The binder covered a long, largely hydrophobic surface formed by several helices of its target, a hydrophobic surface binding protein A-domain-containing protein from Mycosphaerellaceae. The starting design was a 76-residue minibinder. All structures and binding effects here were computed, not measured.

Target sequence: MRGLTLLLLAPFALASPIQKRATAQDVNNDITGIDRAVRKLTAAVSAYQGGIQESEPVFAAALGIHAINRKGYADANAAPSFTSAESKAIVDNVNDSVGVSIPEGVKVIEAKKPLFDDADLTSVVKATIDLLKTDHETFLL

Starting binder: RDRDRDRDRDRDSSSSSRRDLLRRLRSSFVGFLIEPLFDNGLNFFFAALMKKLSGPEVPNLRLSFTFFRELRRERQ

Co-folded model of the target and the binder:
């Protein structure tokens, strides 16, 4: 026999891991990405010591969270219902990542509130809101 | 109507809601970071996610989003 071609097990290729829309792994990766973006914002806020120009890294990091939130929302909507095992992995990741980093980020932001209030960031806030308008249809506000 | 207007305050239309957001962001940069980026964006994502989760571990999900919602209520 000519070993033929078990390449006709090209069903391996058909069973390729190319997943169609969004999977539990995609959503789990989105959660990890949000955690990373939140930690990046927290670091920028922690380093902020006042001033209008010095606030730019904070605004840039905030826009990064918005982008990741939008992707996560799209993936969660496109995904099928998850199995119990997939759901456990997601719950564990949330609890170990954003469940820790978001409360810490809020504490850091609150501690820096006087610096942000003193800086009179009206023009920077307006510019940031104008950028968010390009994403308005997905970011409902 | 209750859901939108009470959360965003006052009165009425979706155009009004956008102007109210701009006013709130101008009055508090902390509100800009917490309310529009965390509460609205993360709430939509996690609401969609909760619809897809199943099994006995789902109640173990920590409630960072309830934390943000409670913080926003306290500031009203």
């Amino acid at each position: 026999m000519r070993g033929l071609t078990l390449l006709l097990l090209a069903p391996f290729a058909l069973a390729s891991p190319i997943q169609k829309r969004a999977t539990a792994q995609d959503v789990n990766n989105d959660i990890t990405g949000i955690d990373r973006a939140v930690r990046k914002l927290t670091a920028a806020v922690s380093a902020y010591q006042g001033g209008i120009q010095e606030s730019e890294p904070v605004f840039a990091a905030a826009l990064g969270i918005h982008a990741i939130n939008r992707k996560g929302y799209a993936d969660a909507n496109a995904a099928p219902s998850f199995t119990s095992a997939e759901s456990k992995a997601i719950v564990d990741n949330v609890n170990d990542s954003v469940g820790v980093s978001i409360p810490e980020g809020v504490k850091v932001i609150e501690a820096k509130k006087p610096l942000f209030d003193d800086a009179d960031l009206t023009s920077v806030v307006k510019a940031t809101i104008d950028l968010l308008k390009t994403d308005h249809e997905t970011f409902l506000l | 109507r209750d859901r939108d207007r009470d959360r965003d305050r006052d009165r009425d239309s979706s155009s009004s809601s956008r102007r109210d957001l701009l006013r709130r962001l101008r009055s508090s940069f902390v509100g800009f970071l917490i309310e529009p980026l965390f509460d609205n964006g993360l709430n939509f994502f996690f609401a969609a996610l909760m619809k897809k989760l199943s099994g006995p571990e789902v109640p173990n999900l920590r409630l960072s989003f309830t934390f943000f919602r409670e913080l926003r209520r306290e500031r009203q």

Mutations always refer to the binder, and each step was compared with the parent sequence, the best design up to that point.

## Step 1: G41P/F68L

Binder G41, in helix 3, grazed target N69, while F68, in helix 4, packed on target V106. The pair was likely neutral for predicted binding. P41 settled against N69 and L68 had no stable contact, so a small gain may have offset a small loss.

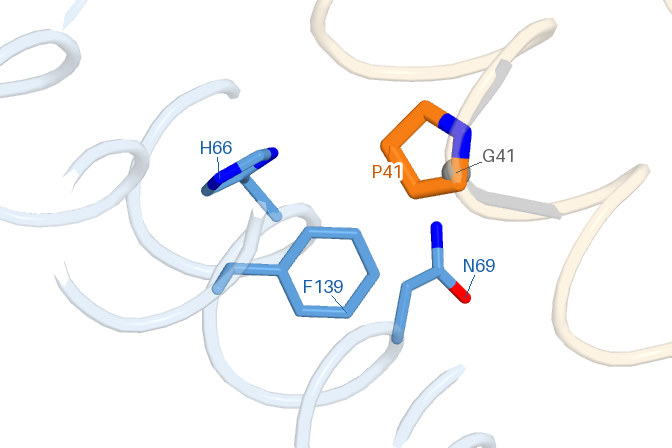
G41P near target H66, N69 and F139, with the old side chain gray, the new one orange and target residues blue. Dashes in these pictures mark polar contacts in a single prediction; only those that persist from model to model count as bonds in the text.

## Step 2: L37I

L37, in helix 2, touched target A62 and hydrogen-bonded through its backbone to N69. Predicted affinity came out flat. I37 kept A62 and added I65, but the hydrogen bond disappeared and binder F32 left target F59 and T128, apparently an even trade.

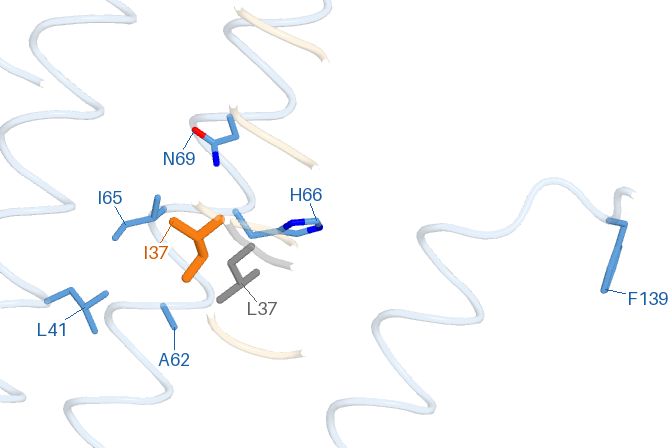
L37I beside target A62, I65 and N69.

## Step 3: F44Y/F68E

F44, in helix 3, lay against target Y73 and L140, and F68 against V106. The computed effect on binding was neutral. Y44 kept only Y73, and E68 made no lasting contact. Twice now F68 had been replaced without a net cost, suggesting it contributed little in this pose.

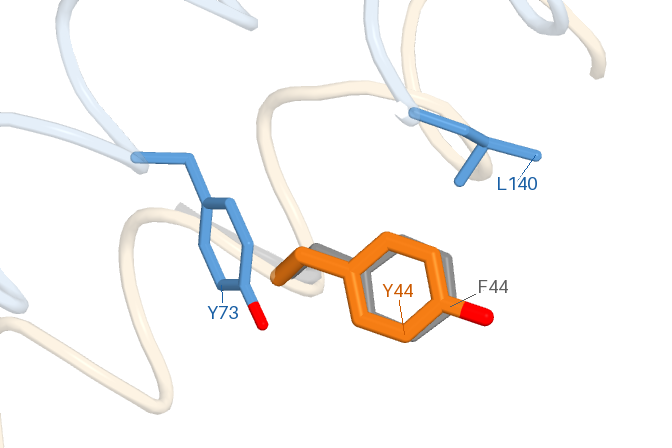
F44Y with target Y73 and L140.

## Step 4: F44I/L53V

F44 contacted target Y73 and L140, and loop residue L53 contacted S87 and I90. Modelled engagement was reduced. I44 retained only Y73, and V53 only S87. Losing L140 had been tolerated in step 3, so the missing aromatic ring or the β-branched valine may have mattered more.

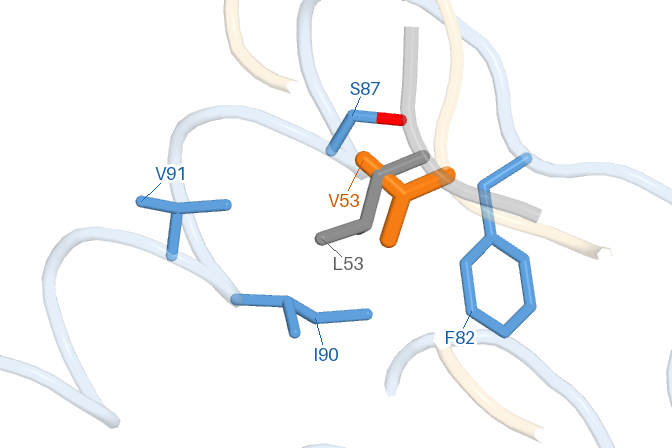
L53V near target F82, S87 and I90.

## Step 5: R26L/A48I/L61Q

R26, in helix 1, had no regular partner, A48 sat on target Y73, and L61 covered target V91 and V94. This set was predicted to weaken binding, and no reliable pose emerged. Crowding at 48 or a polar amide on two valines could explain it, but neither was isolated.

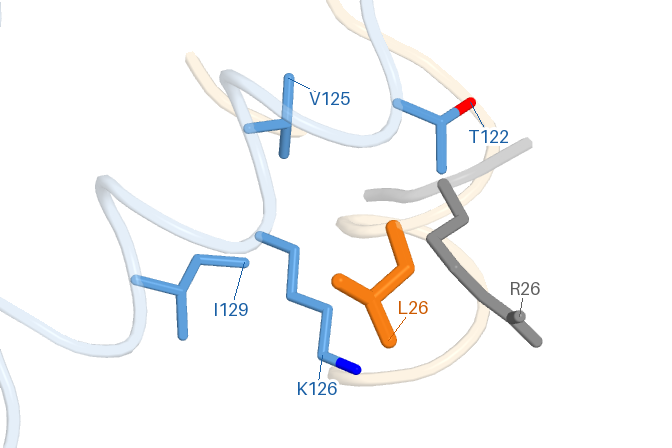
R26L near target T122, V125 and I129.

## Step 6: L25I

L25, in helix 1, only brushed target V125 and I129. Relative to the parent sequence, the swap was likely neutral in the model. I25 made no persistent contact and binder F32 lost target F59 and T128, so those contacts seemed to matter little here.

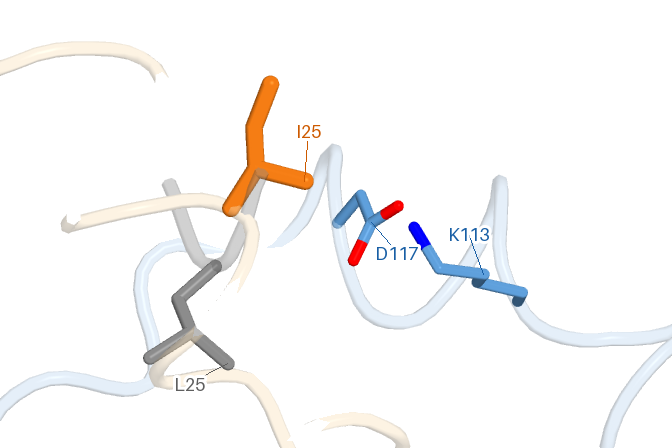
L25I near target K113 and D117, with the old binder laid onto the new pose.

## Step 7: L42A/E57L

L42 packed on target I34 and N69, and E57, in helix 4, on K88. Predicted affinity stayed level. A42 lost both partners, while L57 spread across target S84, S87 and K88. Added packing at one site may have paid for the loss at the other.

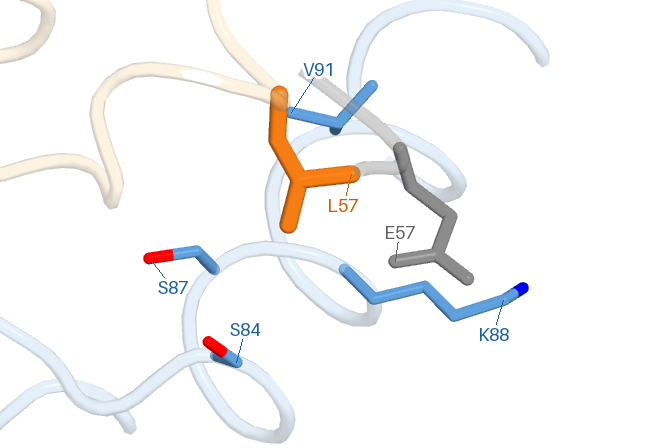
E57L with target S84, S87 and K88.

## Step 8: L37I/L53N/R62H

L37 met target A62 and N69, L53 met S87 and I90, and R62 hydrogen-bonded with N95. The predicted effect was negative, and the binder could not be placed confidently. Since L37I alone had been neutral, suspicion fell on the other two mutations or on the combination.

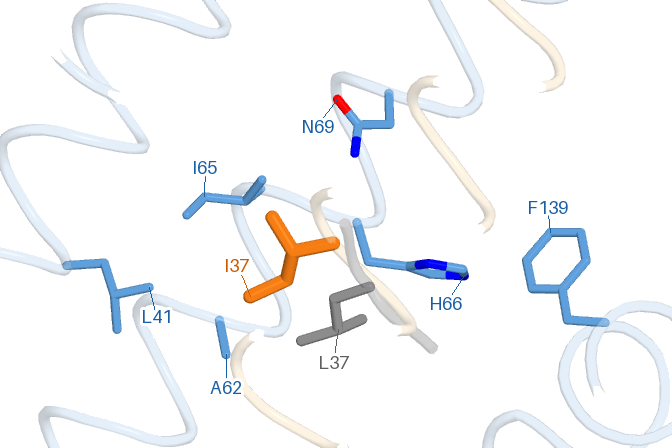
L37I among target L41, A62, I65 and N69.

## Step 9: P36M/G41N/L53A

P36, in helix 2, had no stable contact, G41 grazed target N69, and L53 rested on S87 and I90. Modelled engagement improved, and this became the parent sequence.

The pose shifted. M36 reached target A62, L63, H66 and L132, N41 packed on N69 and R70, and A53 barely met the surface. Binder D39 also gained hydrogen bonds to target H66 and N69. Methionine's flexible side chain plausibly filled space that proline left empty, and replacing proline and glycine may have steadied the helices, though the three mutations shared the credit.

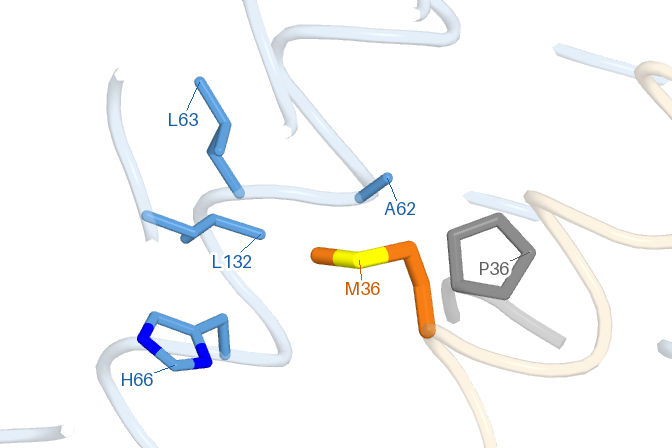
P36M with target A62, L63, H66 and L132, the old binder laid onto the new pose.

## Step 10: D39N/R75Q

Loop residue D39 hydrogen-bonded to target H66 and N69, while R75 touched V106 and formed a salt bridge with E110. The pair was predicted to weaken binding sharply. Neither replacement held a contact. Both removed a charge, and asparagine, though similar in size, perhaps could not match aspartate as an acceptor for two partners.

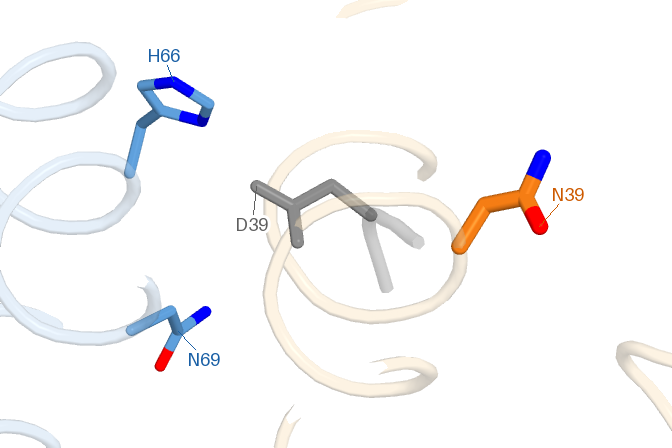
D39N facing target H66 and N69.

## Step 11: P56R

P56, near the start of helix 4, only skimmed target S84. Arginine there was likely very detrimental to predicted binding, and gave no trustworthy pose. So faint a contact did not explain this; proline may have been shaping the start of the helix.

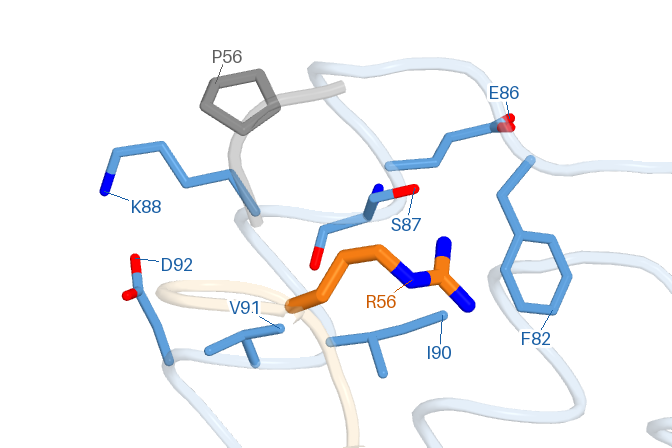
P56R near target S87, K88 and V91, with the variant laid onto the earlier design's pose.

## Step 12: S28Y/L37W/S64H

S28 had no steady partner, L37 now nestled against target V38, L41 and I109, and S64 hydrogen-bonded to N95. Predicted affinity went down. Y28 found no partner, H64 kept N95 and added V94, and W37 merely brushed N69. Tryptophan was probably too bulky for the aliphatic site, and binder D39 also lost its bond to target N69.

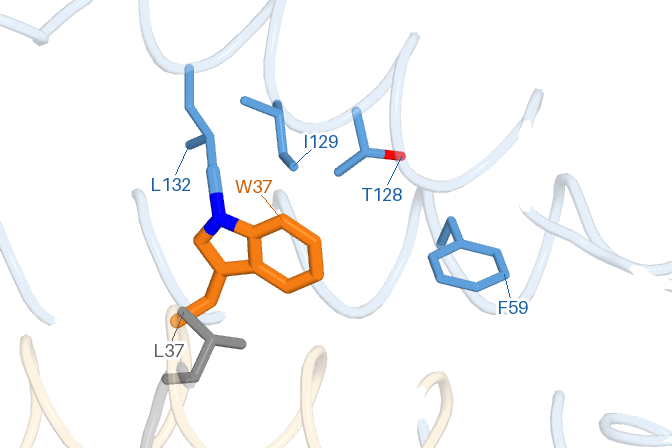
L37W near target F59, T128 and L132, with the old binder laid onto the new pose.

## Step 13: L42R/K52E

L42 touched target N69. K52, in helix 3, hydrogen-bonded to the backbone of target A76, N77, A79 and F82 and packed on S81 and F82. The computed effect was strongly negative, leaving no dependable pose. Lysine can donate hydrogen bonds to carbonyls at a helix end, whereas glutamate would be repelled, although R42 may also have hurt.

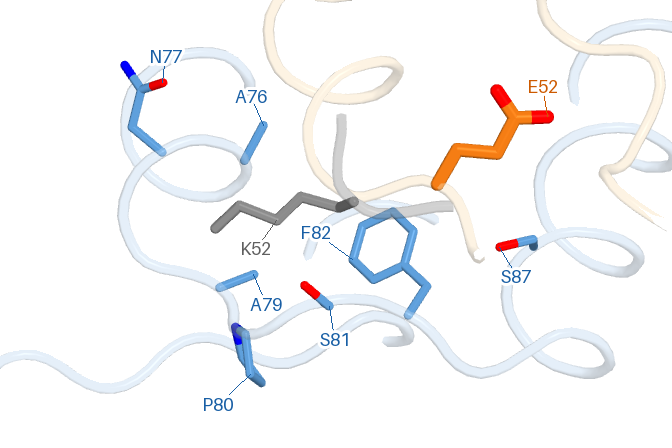
K52E beside target A76, N77, A79 and F82.

## Step 14: N41D/F45Y/S54H

N41 lay on target N69 and R70, and F45 filled a pocket of V27, I31, I34, G72, Y73 and A76. S54 hydrogen-bonded with target F82, S84 and S87. Modelled engagement was greatly reduced.

Most contacts survived, and Y45 even bonded to the backbone of target V27, but H54 lost S84 and binder D39 lost N69. Burying a hydroxyl or placing a second acid near D39 may have been costly; the contacts alone did not account for the drop.

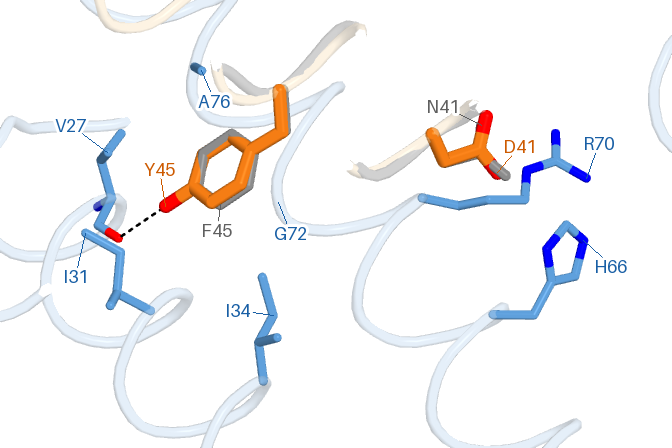
F45Y and N41D with target V27, I31, I34 and R70.

## Step 15: G55N/R75A

G55 grazed target S84, and R75 packed on V106 and paired with E110. The mutations were predicted to strengthen binding and were carried forward.

N55 had no steady contact and A75 hardly any, so the gain was presumably indirect. Binder L37 reached target I102, N60 reached V91, and S54 traded its bonds with F82 and S84 for another with S87. The salt bridge looked dispensable, making D39N the likelier culprit in step 10.

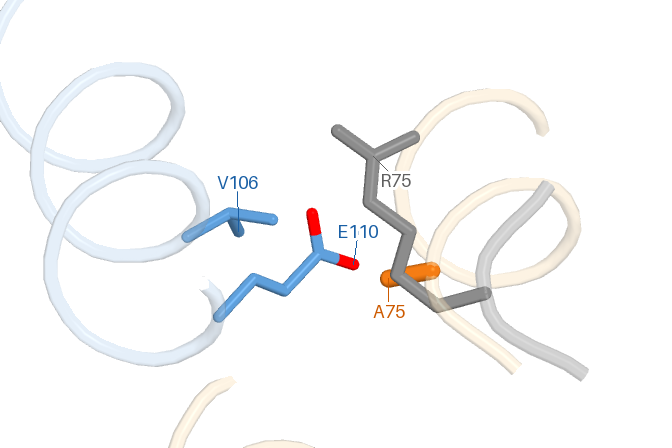
R75A near target V106 and E110.

## Step 16: F32V/F45Y/F46A

F32 covered target F59, V125 and T128, F45 occupied its pocket, and F46 touched V94. The set was likely very harmful to predicted binding, with no credible pose. Shrinking two aromatic rings probably removed too much hydrophobic surface, and F45Y had now appeared in two large losses, though never alone.

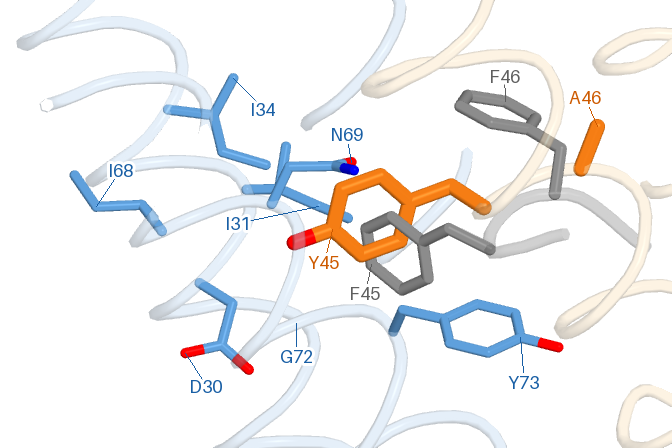
F45Y and F46A near target I31, I34, G72 and Y73.

## Step 17: K52V/S54Y/L71M

K52 gripped the target backbone from A76 to F82, S54 bonded to S87, and L71 packed on I102, P103 and V106. Predicted affinity fell steeply, and the pose was uncertain. Valine, like glutamate, cannot donate lysine's side-chain hydrogen bonds, and tyrosine may have crowded the loop.

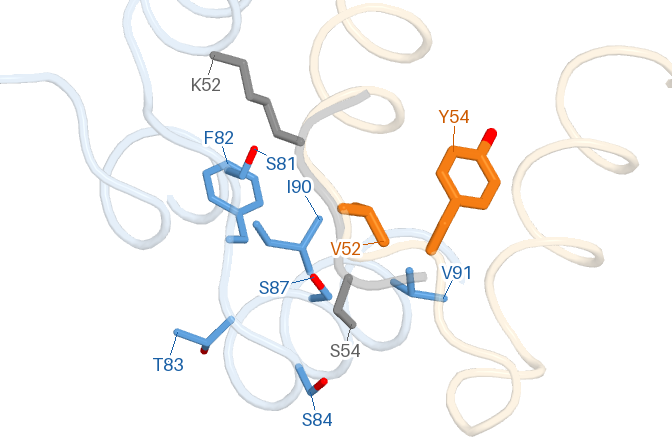
K52V and S54Y near target S81, F82 and S87.

## Step 18: L37I

L37 at this point contacted target V38 and I102. The predicted effect was positive, and the variant became the parent sequence. I37 kept I102, exchanged V38 for L41 and made a backbone hydrogen bond to target N69. The same mutation had been neutral in step 2, so isoleucine's shape apparently paid off only in the altered pose.

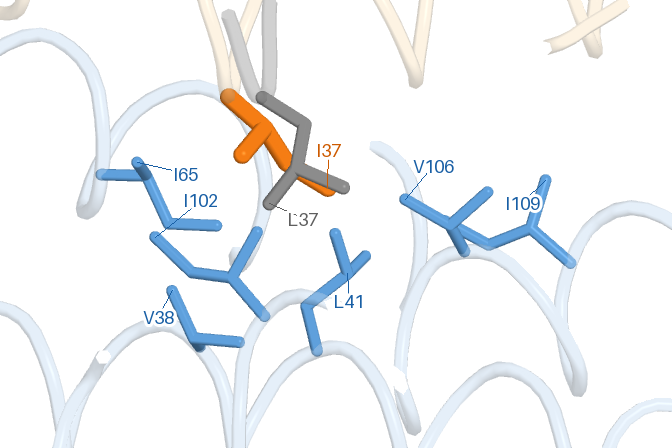
L37I among target V38, L41 and I102.

## Step 19: F45L/A48T/S54D

F45 contacted six target residues in its pocket, A48 touched A76, and S54 bonded to S87. Modelled engagement was far lower. T48 kept A76 and D54 bonded through its backbone to S84 and S87, but L45 reached only G72 and Y73. An underfilled pocket was the most plausible cause, though the mutations were not separated.

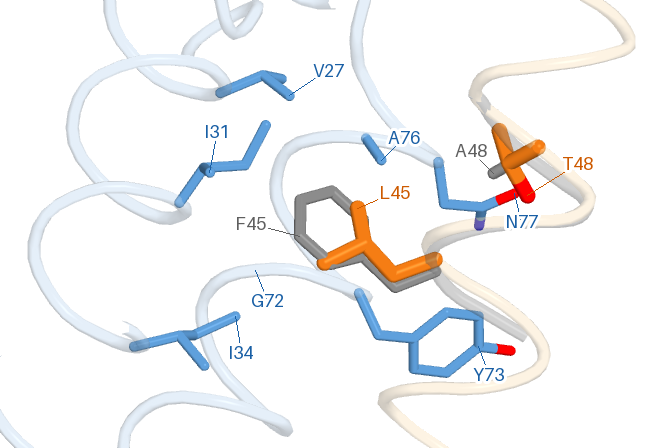
F45L and A48T with target V27, I31, I34, Y73 and A76.

## What the predictions favored

The best design came from step 18 and carried P36M/L37I/G41N/L53A/G55N/R75A. It had a confidently modelled interface and was predicted to bind far better than the start.

Final binder: RDRDRDRDRDRDSSSSSRRDLLRRLRSSFVGFLIEMIFDNNLNFFFAALMKKASNPEVPNLRLSFTFFRELRREAQ

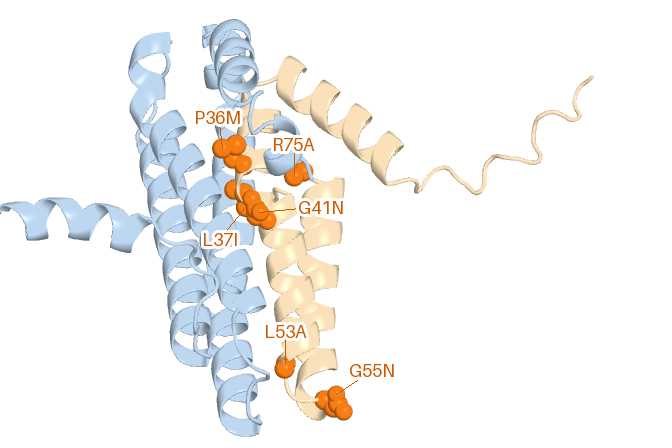
The final complex, with the target pale blue, the binder pale orange and side chains that differ from the start as orange spheres.

The predictions favored a broad hydrophobic face. Binder F29, V30, F32 and L33 covered the target patch around V58, F59, I109 and V125, with methionine at 36 against target A62 and L63 and isoleucine at 37 against L41 and I102. Phenylalanine suited binder position 45, in the pocket by target I31 and Y73, and binder F68 and L71 lay around target I102.

A few polar groups appeared to anchor that face: aspartate at 39 for target H66 and N69, lysine at 52 for the backbone at A76, N77 and A79, and serine at 54 for S87. The salt bridge to target E110 was not needed.

The clearest thing to avoid was P56R, a large predicted loss on its own. Tryptophan at 37, tyrosine or leucine at 45, and replacements of D39, K52 or S54 were also disfavored, although each was tested only alongside other mutations.